Engineer: The target is an MmcQ-like protein, or possibly one domain of it: MMTHKELEEYLLGFPNTWLDFPFGEGTSVYKVGHKETGEGKMFGLIADGSDPLRVSLKCDPQLAETLREKYESVQPGYHLNKKHWNTIICTGQLPDEEIKDLARLSYNLVAS

The starting design is a 67-residue minibinder: QEKKDEKARKAKARKKEIMRLMAKFFEILKDAGMSPTLREILLEVLRRFLNNDNDFDDDDDEYFDDD

The predicted pose of the binder on its target:
Amino acid sequence: MMTHKELEEYLLGFPNTWLDFPFGEGTSVYKVGHKETGEGKMFGLIADGSDPLRVSLKCDPQLAETLREKYESVQPGYHLNKKHWNTIICTGQLPDEEIKDLARLSYNLVAS
Amino acid sequence: QEKKDEKARKAKARKKEIMRLMAKFFEILKDAGMSPTLREILLEVLRRFLNNDNDFDDDDDEYFDDD
Repeated sequence: MMTHKELEEYLLGFPNTWLDFPFGEGTSVYKVGHKETGEGKMFGLIADGSDPLRVSLKCDPQLAETLREKYESVQPGYHLNKKHWNTIICTGQLPDEEIKDLARLSYNLVAS
Repeated sequence: QEKKDEKARKAKARKKEIMRLMAKFFEILKDAGMSPTLREILLEVLRRFLNNDNDFDDDDDEYFDDD
């Protein structure tokens, strides 16, 4: 299973992204937008020190509902809008490749 | 007749929502890196929507992204 650093590197690999801590040091927030001005929106959030790793991603509401029905490890967004956000507990139920695909979908939703 | 008009109105709204959802997912499905598993899940979402007469959820732009 991928580590926080591996997932972070994947998230920051998308264009025009940066790491921020708008909610404090315990929560890593990944934003996309205009890096040069700091104007951007969150597309990912990692709960620092979580074991299993916990990542929150924006998701189309219909897809989000279907994912929650199929996977116990996919839950409504923790402290986030539950219609548009899932929190994924990285237990291995979803393979790392699928979590990365969901991260890319979140990036595309927010960046568009 | 009012019941028939209501059914026609719901069918038109459903068709519009299906077209909106298909357009939204079409861009995702064009992603060459998308895994087969996630593609099948997206297709399942579309199948469920096509087969579910009472799913009229609107996609509002409400979220807590910057809270």

What is the site like?

Analyst: It is mostly helical. The target's Leu63, Leu67, Leu102 and Leu105 offer nonpolar surface among charged residues such as Glu69, Glu98, Asp101 and Arg104. Every structure and binding effect here is computed, not measured. The starting design, our first template, has no reliable placement on the target.

Engineer: What does tyrosine 63 to alanine do, in a binder loop?

Analyst: Predicted affinity is essentially unchanged. Neither version docks convincingly, so contacts tell us nothing, and the template stays.

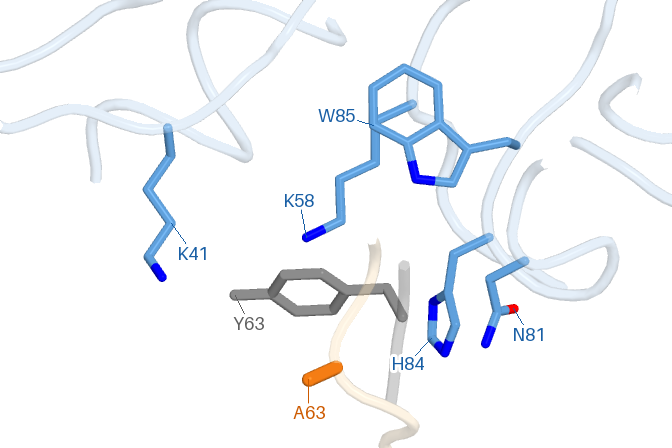
Binder tyrosine 63 to alanine near target Lys58, His84 and Trp85, with the old side chain gray, the new one orange and target residues blue. In every panel, a dashed line is a polar contact in that particular model; the text counts only contacts that most of the models share.

Engineer: How about phenylalanine 25 to leucine in the first helix, leucine 38 to phenylalanine in the second, and the loop edits glutamate 62 to isoleucine and tyrosine 63 to phenylalanine?

Analyst: That mutant is a poorer predicted binder and is dropped. Its placement is still uncertain, and no single edit can be blamed.

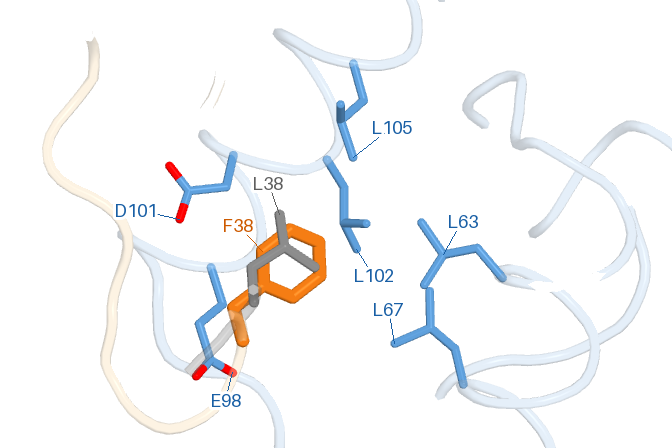
Binder leucine 38 to phenylalanine, with target Glu98, Asp101 and Leu102.

Engineer: And lysine 30 to alanine, in the first helix?

Analyst: It comes out about level in the prediction. The alanine makes no lasting contact with the target, and the template stands.

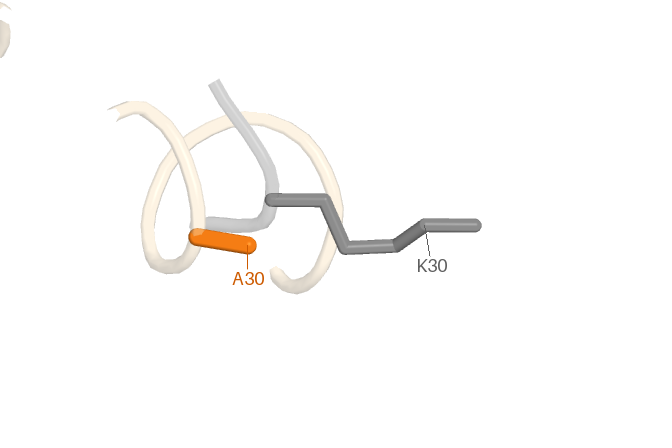
Binder lysine 30 to alanine, with no target residue close enough to draw.

Engineer: What about phenylalanine 25 to tyrosine, with the loop edits methionine 34 to phenylalanine, asparagine 54 to phenylalanine and aspartate 59 to glutamate?

Analyst: Predicted affinity is far higher, and this becomes the template. A defined interface appears. The binder's Tyr25 rests against target Leu63 and hydrogen-bonds to its backbone. The binder's Phe34 lies on target Asp101, Arg104 and Leu105, and its Phe54 on target Gln62 and Glu65, while its Glu59 has no consistent partner. Broad rings can cover both leucines and the carbon stems of polar side chains, which may explain the gain, though this mutant cannot separate the edits.

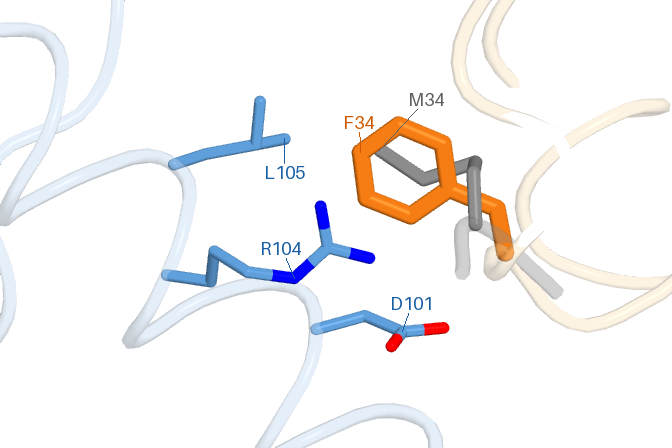
Binder methionine 34 to phenylalanine, with target Asp101, Arg104 and Leu105.

Engineer: What follows from leucine 21 to valine, in the first helix?

Analyst: It comes out behind in the prediction and is not kept. The binder's Leu21 only grazes target Gln62, and valine loses that touch, although binder Tyr25 gains packing and a hydrogen bond with target Asp60. The contacts hardly explain the decline; valine's lower helix propensity may contribute.

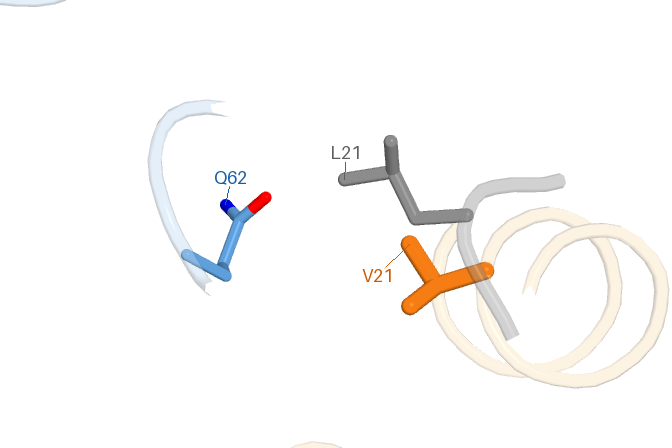
Binder leucine 21 to valine, with target Gln62.

Engineer: And phenylalanine 54 to glutamine?

Analyst: This is a far poorer predicted binder, also discarded. The ring covered target Gln62 and Glu65, and with glutamine the binder has no dependable position. These polar neighbors apparently favor a flat nonpolar face over a flexible amide.

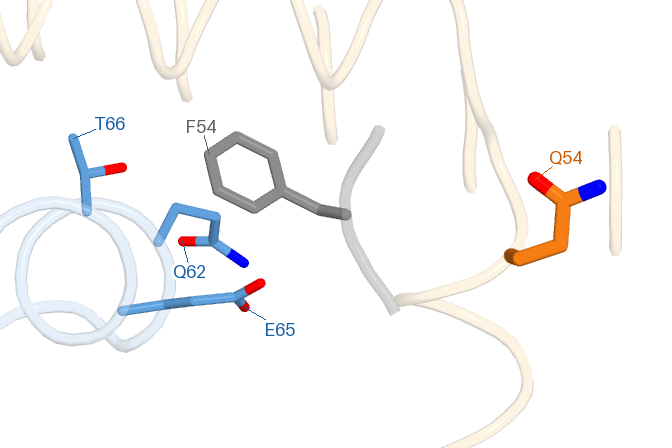
Binder phenylalanine 54 to glutamine, overlaid on the template's pose, with target Gln62, Glu65 and Thr66.

Engineer: How does valine 45 to asparagine fare, in the second helix?

Analyst: Predicted affinity is much lower, so valine stays. It nestles against target Gln62, Leu63 and Thr66, whereas the mutant's docking is uncertain. Asparagine is similar in size, so the likely cost is burying a polar group that needs hydrogen-bond partners.

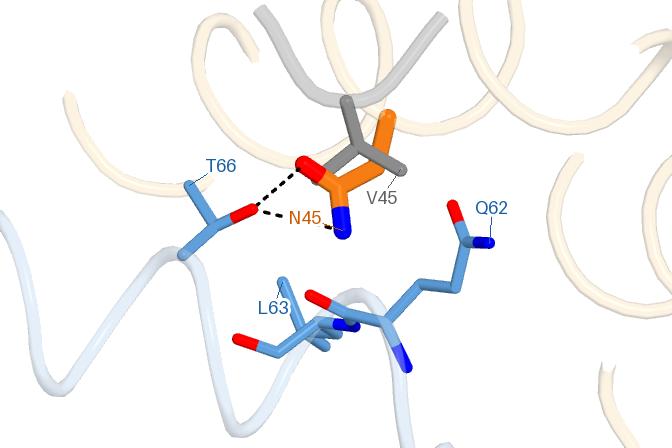
Binder valine 45 to asparagine, with target Gln62, Leu63 and Thr66.

Engineer: On the same helix, what about arginine 48 to tyrosine?

Analyst: The mutant falls far behind in the prediction and is set aside. Arginine forms a salt bridge with target Glu69, which neutral tyrosine cannot replace, and no clear binding arrangement survives. Charge probably matters here.

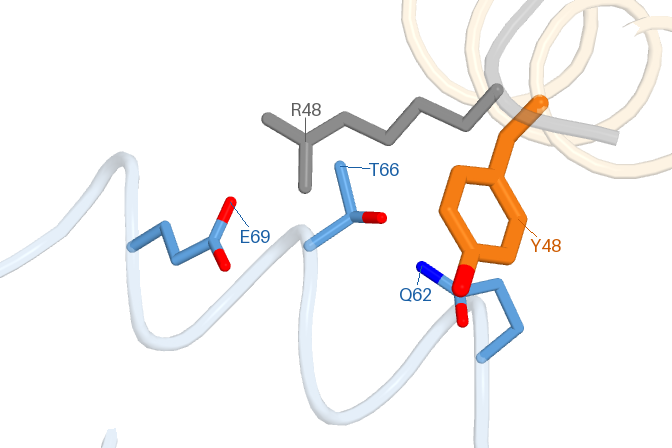
Binder arginine 48 to tyrosine, with target Gln62, Thr66 and Glu69.

Engineer: What happens with phenylalanine 34 to valine?

Analyst: It is a much poorer predicted binder, so the template holds. The ring spanned target Asp101, Arg104 and Leu105, and with valine the complex is no longer well defined. Valine is presumably too short for that patch.

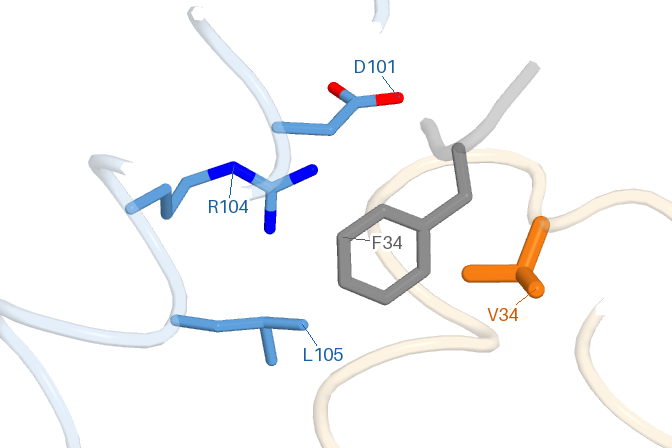
Binder phenylalanine 34 to valine, overlaid on the template's pose, with target Asp101, Arg104 and Leu105.

Engineer: And phenylalanine 34 to methionine, the starting residue?

Analyst: Predicted affinity is lower, though less drastically than with valine, and phenylalanine stays. Methionine retains target Leu105 but loses Asp101 and Arg104. New packing of binder Tyr25 on target Asp60 and binder Leu38 on target Leu102 does not compensate. This reversal isolates Phe34 as one contributor to the earlier gain, and suggests that reach helps while a broad ring helps more.

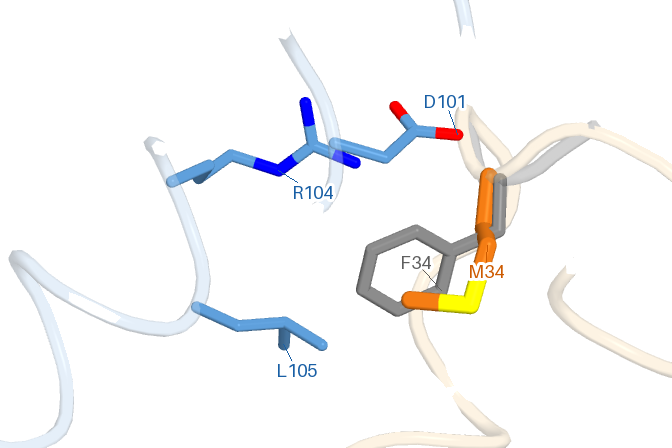
Binder phenylalanine 34 to methionine, with target Asp101, Arg104 and Leu105.

Engineer: What does tyrosine 25 to histidine do?

Analyst: It comes out well behind in the prediction, a large loss, and is rejected. Tyrosine both packed against target Leu63 and bonded to its backbone, while the mutant has no trustworthy placement. The shorter, more polar histidine may do neither job well.

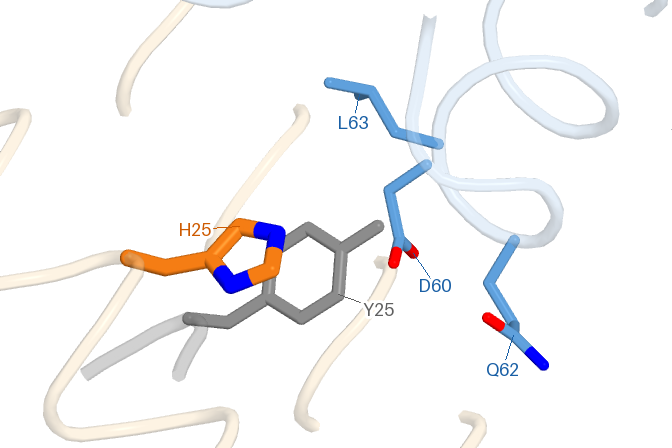
Binder tyrosine 25 to histidine, with target Asp60, Gln62 and Leu63.

Engineer: How about glutamate 17 to leucine, in the first helix?

Analyst: This is a better predicted binder and becomes the template. Neither residue touches the target consistently, so contacts do not explain it. Leucine might steady the binder's fold, or removing a negative charge might suit the acidic site.

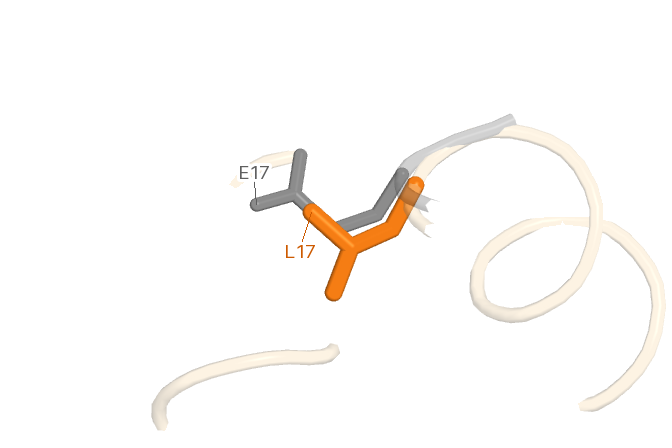
Binder glutamate 17 to leucine, with no target residue close enough to draw.

Engineer: And leucine 38 to methionine?

Analyst: Predicted affinity is higher, and the edit joins the template. Leucine met only target Asp101, while methionine also reaches Glu98 and Leu102, perhaps because its unbranched chain can follow the surface. Meanwhile, binder Tyr25 switches its hydrogen bond from the target's Leu63 backbone to target Asp60.

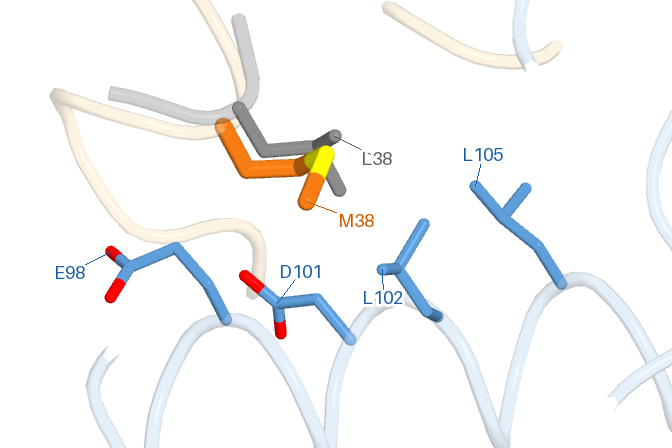
Binder leucine 38 to methionine, with target Glu98, Asp101, Leu102 and Leu105.

Engineer: What does leucine 21 to valine do on this template?

Analyst: Here it is a far poorer predicted binder, and leucine stays. The light touch on target Gln62 disappears again, and binder Tyr25 trades packing on target Leu63 for packing on Asp60. Since that tyrosine's contacts shift in both valine mutants, binder Leu21 may help position it.

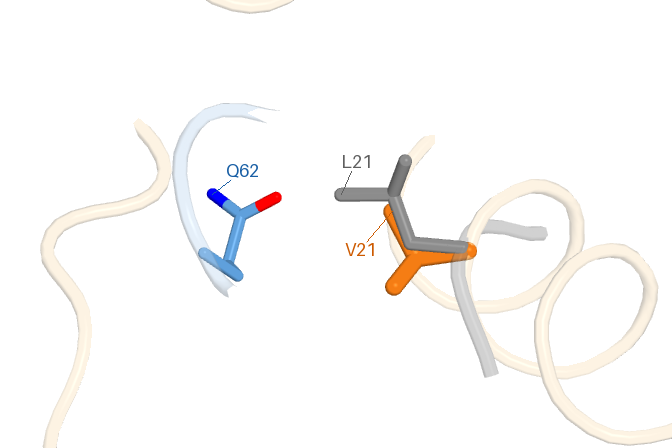
Binder leucine 21 to valine, with target Gln62.

Engineer: Consider tyrosine 25 to isoleucine, with threonine 37 to tyrosine, methionine 38 to asparagine and phenylalanine 49 to asparagine in the second helix.

Analyst: Predicted affinity is far lower, and none is kept. In the template, binder Tyr25 engages target Asp60 and Leu63, Thr37 meets target Glu98, Met38 covers the patch around target Leu102, and Phe49 rests on target Gln62. The mutant cannot be placed reliably. Losing a hydrogen bond and making two nonpolar contacts polar could both hurt, but their shares are unknown.

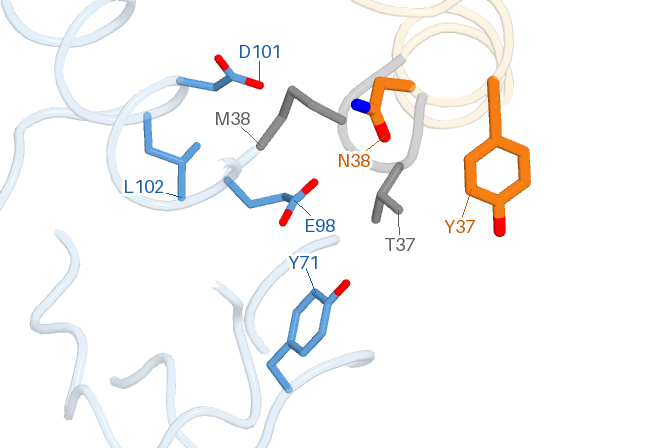
Binder methionine 38 to asparagine and threonine 37 to tyrosine, overlaid on the template's pose, with target Tyr71, Glu98, Asp101 and Leu102.

Engineer: What about isoleucine 28 to alanine in the first helix, phenylalanine 34 to valine and serine 35 to threonine in the following loop, and arginine 48 to methionine?

Analyst: That mutant lands far behind in the prediction, leaving the template unchanged. Binder Ile28 and Phe34 shared target Leu105, and binder Ser35 hydrogen-bonded to target Glu98 and Asp101. Binder Arg48 paired with target Glu65 and Glu69 and bonded to Thr66. Now the docking is unresolved. Valine 34 alone caused a large predicted loss earlier, so the other edits cannot be judged individually.

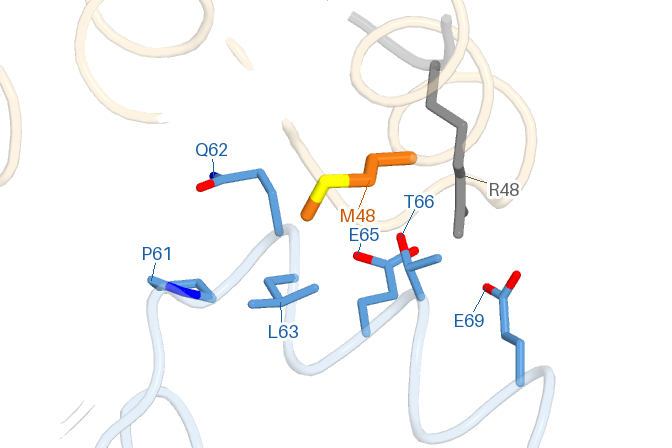
Binder arginine 48 to methionine, overlaid on the template's pose, with target Glu65, Thr66 and Glu69.

Engineer: Which design is best overall?

Analyst: The current template, carrying Leu17, Tyr25, Phe34, Met38, Phe54 and Glu59. It is a far better predicted binder than the start, with a confidently modelled interface: QEKKDEKARKAKARKKLIMRLMAKYFEILKDAGFSPTMREILLEVLRRFLNNDFDFDDEDDEYFDDD

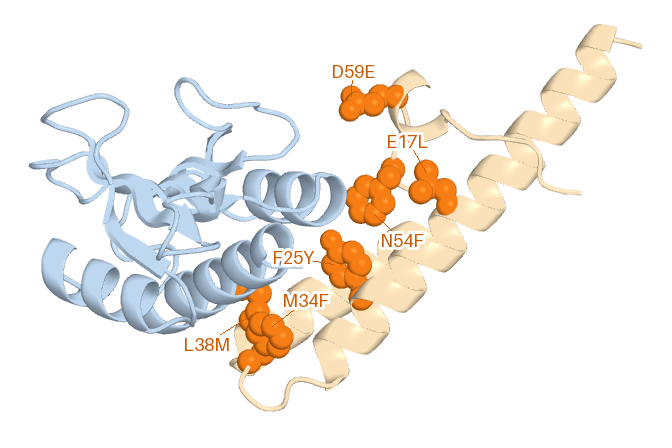
The final complex, with the target pale blue, the binder pale orange and side chains that differ from the start as orange spheres.

Engineer: So what does this target want from a binder?

Analyst: The predictions favor broad rings at binder positions 34 and 54, over target Leu105 and Gln62 respectively, and tyrosine at 25 to combine packing on target Leu63 with a hydrogen bond. They favor flexible, nonpolar methionine at 38, compact valine at 45, and positive arginine at 48 facing target Glu65 and Glu69. Leucines at 17 and 21 seem to help indirectly.

Other modelled contacts are never tested singly. Binder Ile28, Ile41, Leu42 and Phe49 extend the packing, and binder Ser35 supplies hydrogen bonds. Binder Lys24 forms a salt bridge with target Asp60, binder Asp31 with target Arg104, and binder Asp57 and Asp60 with target Lys83.

On the binder, the predictions argue against shortening the side chains at 21, 25 and 34, putting polar amides at 45 or 54, and removing the charge at 48.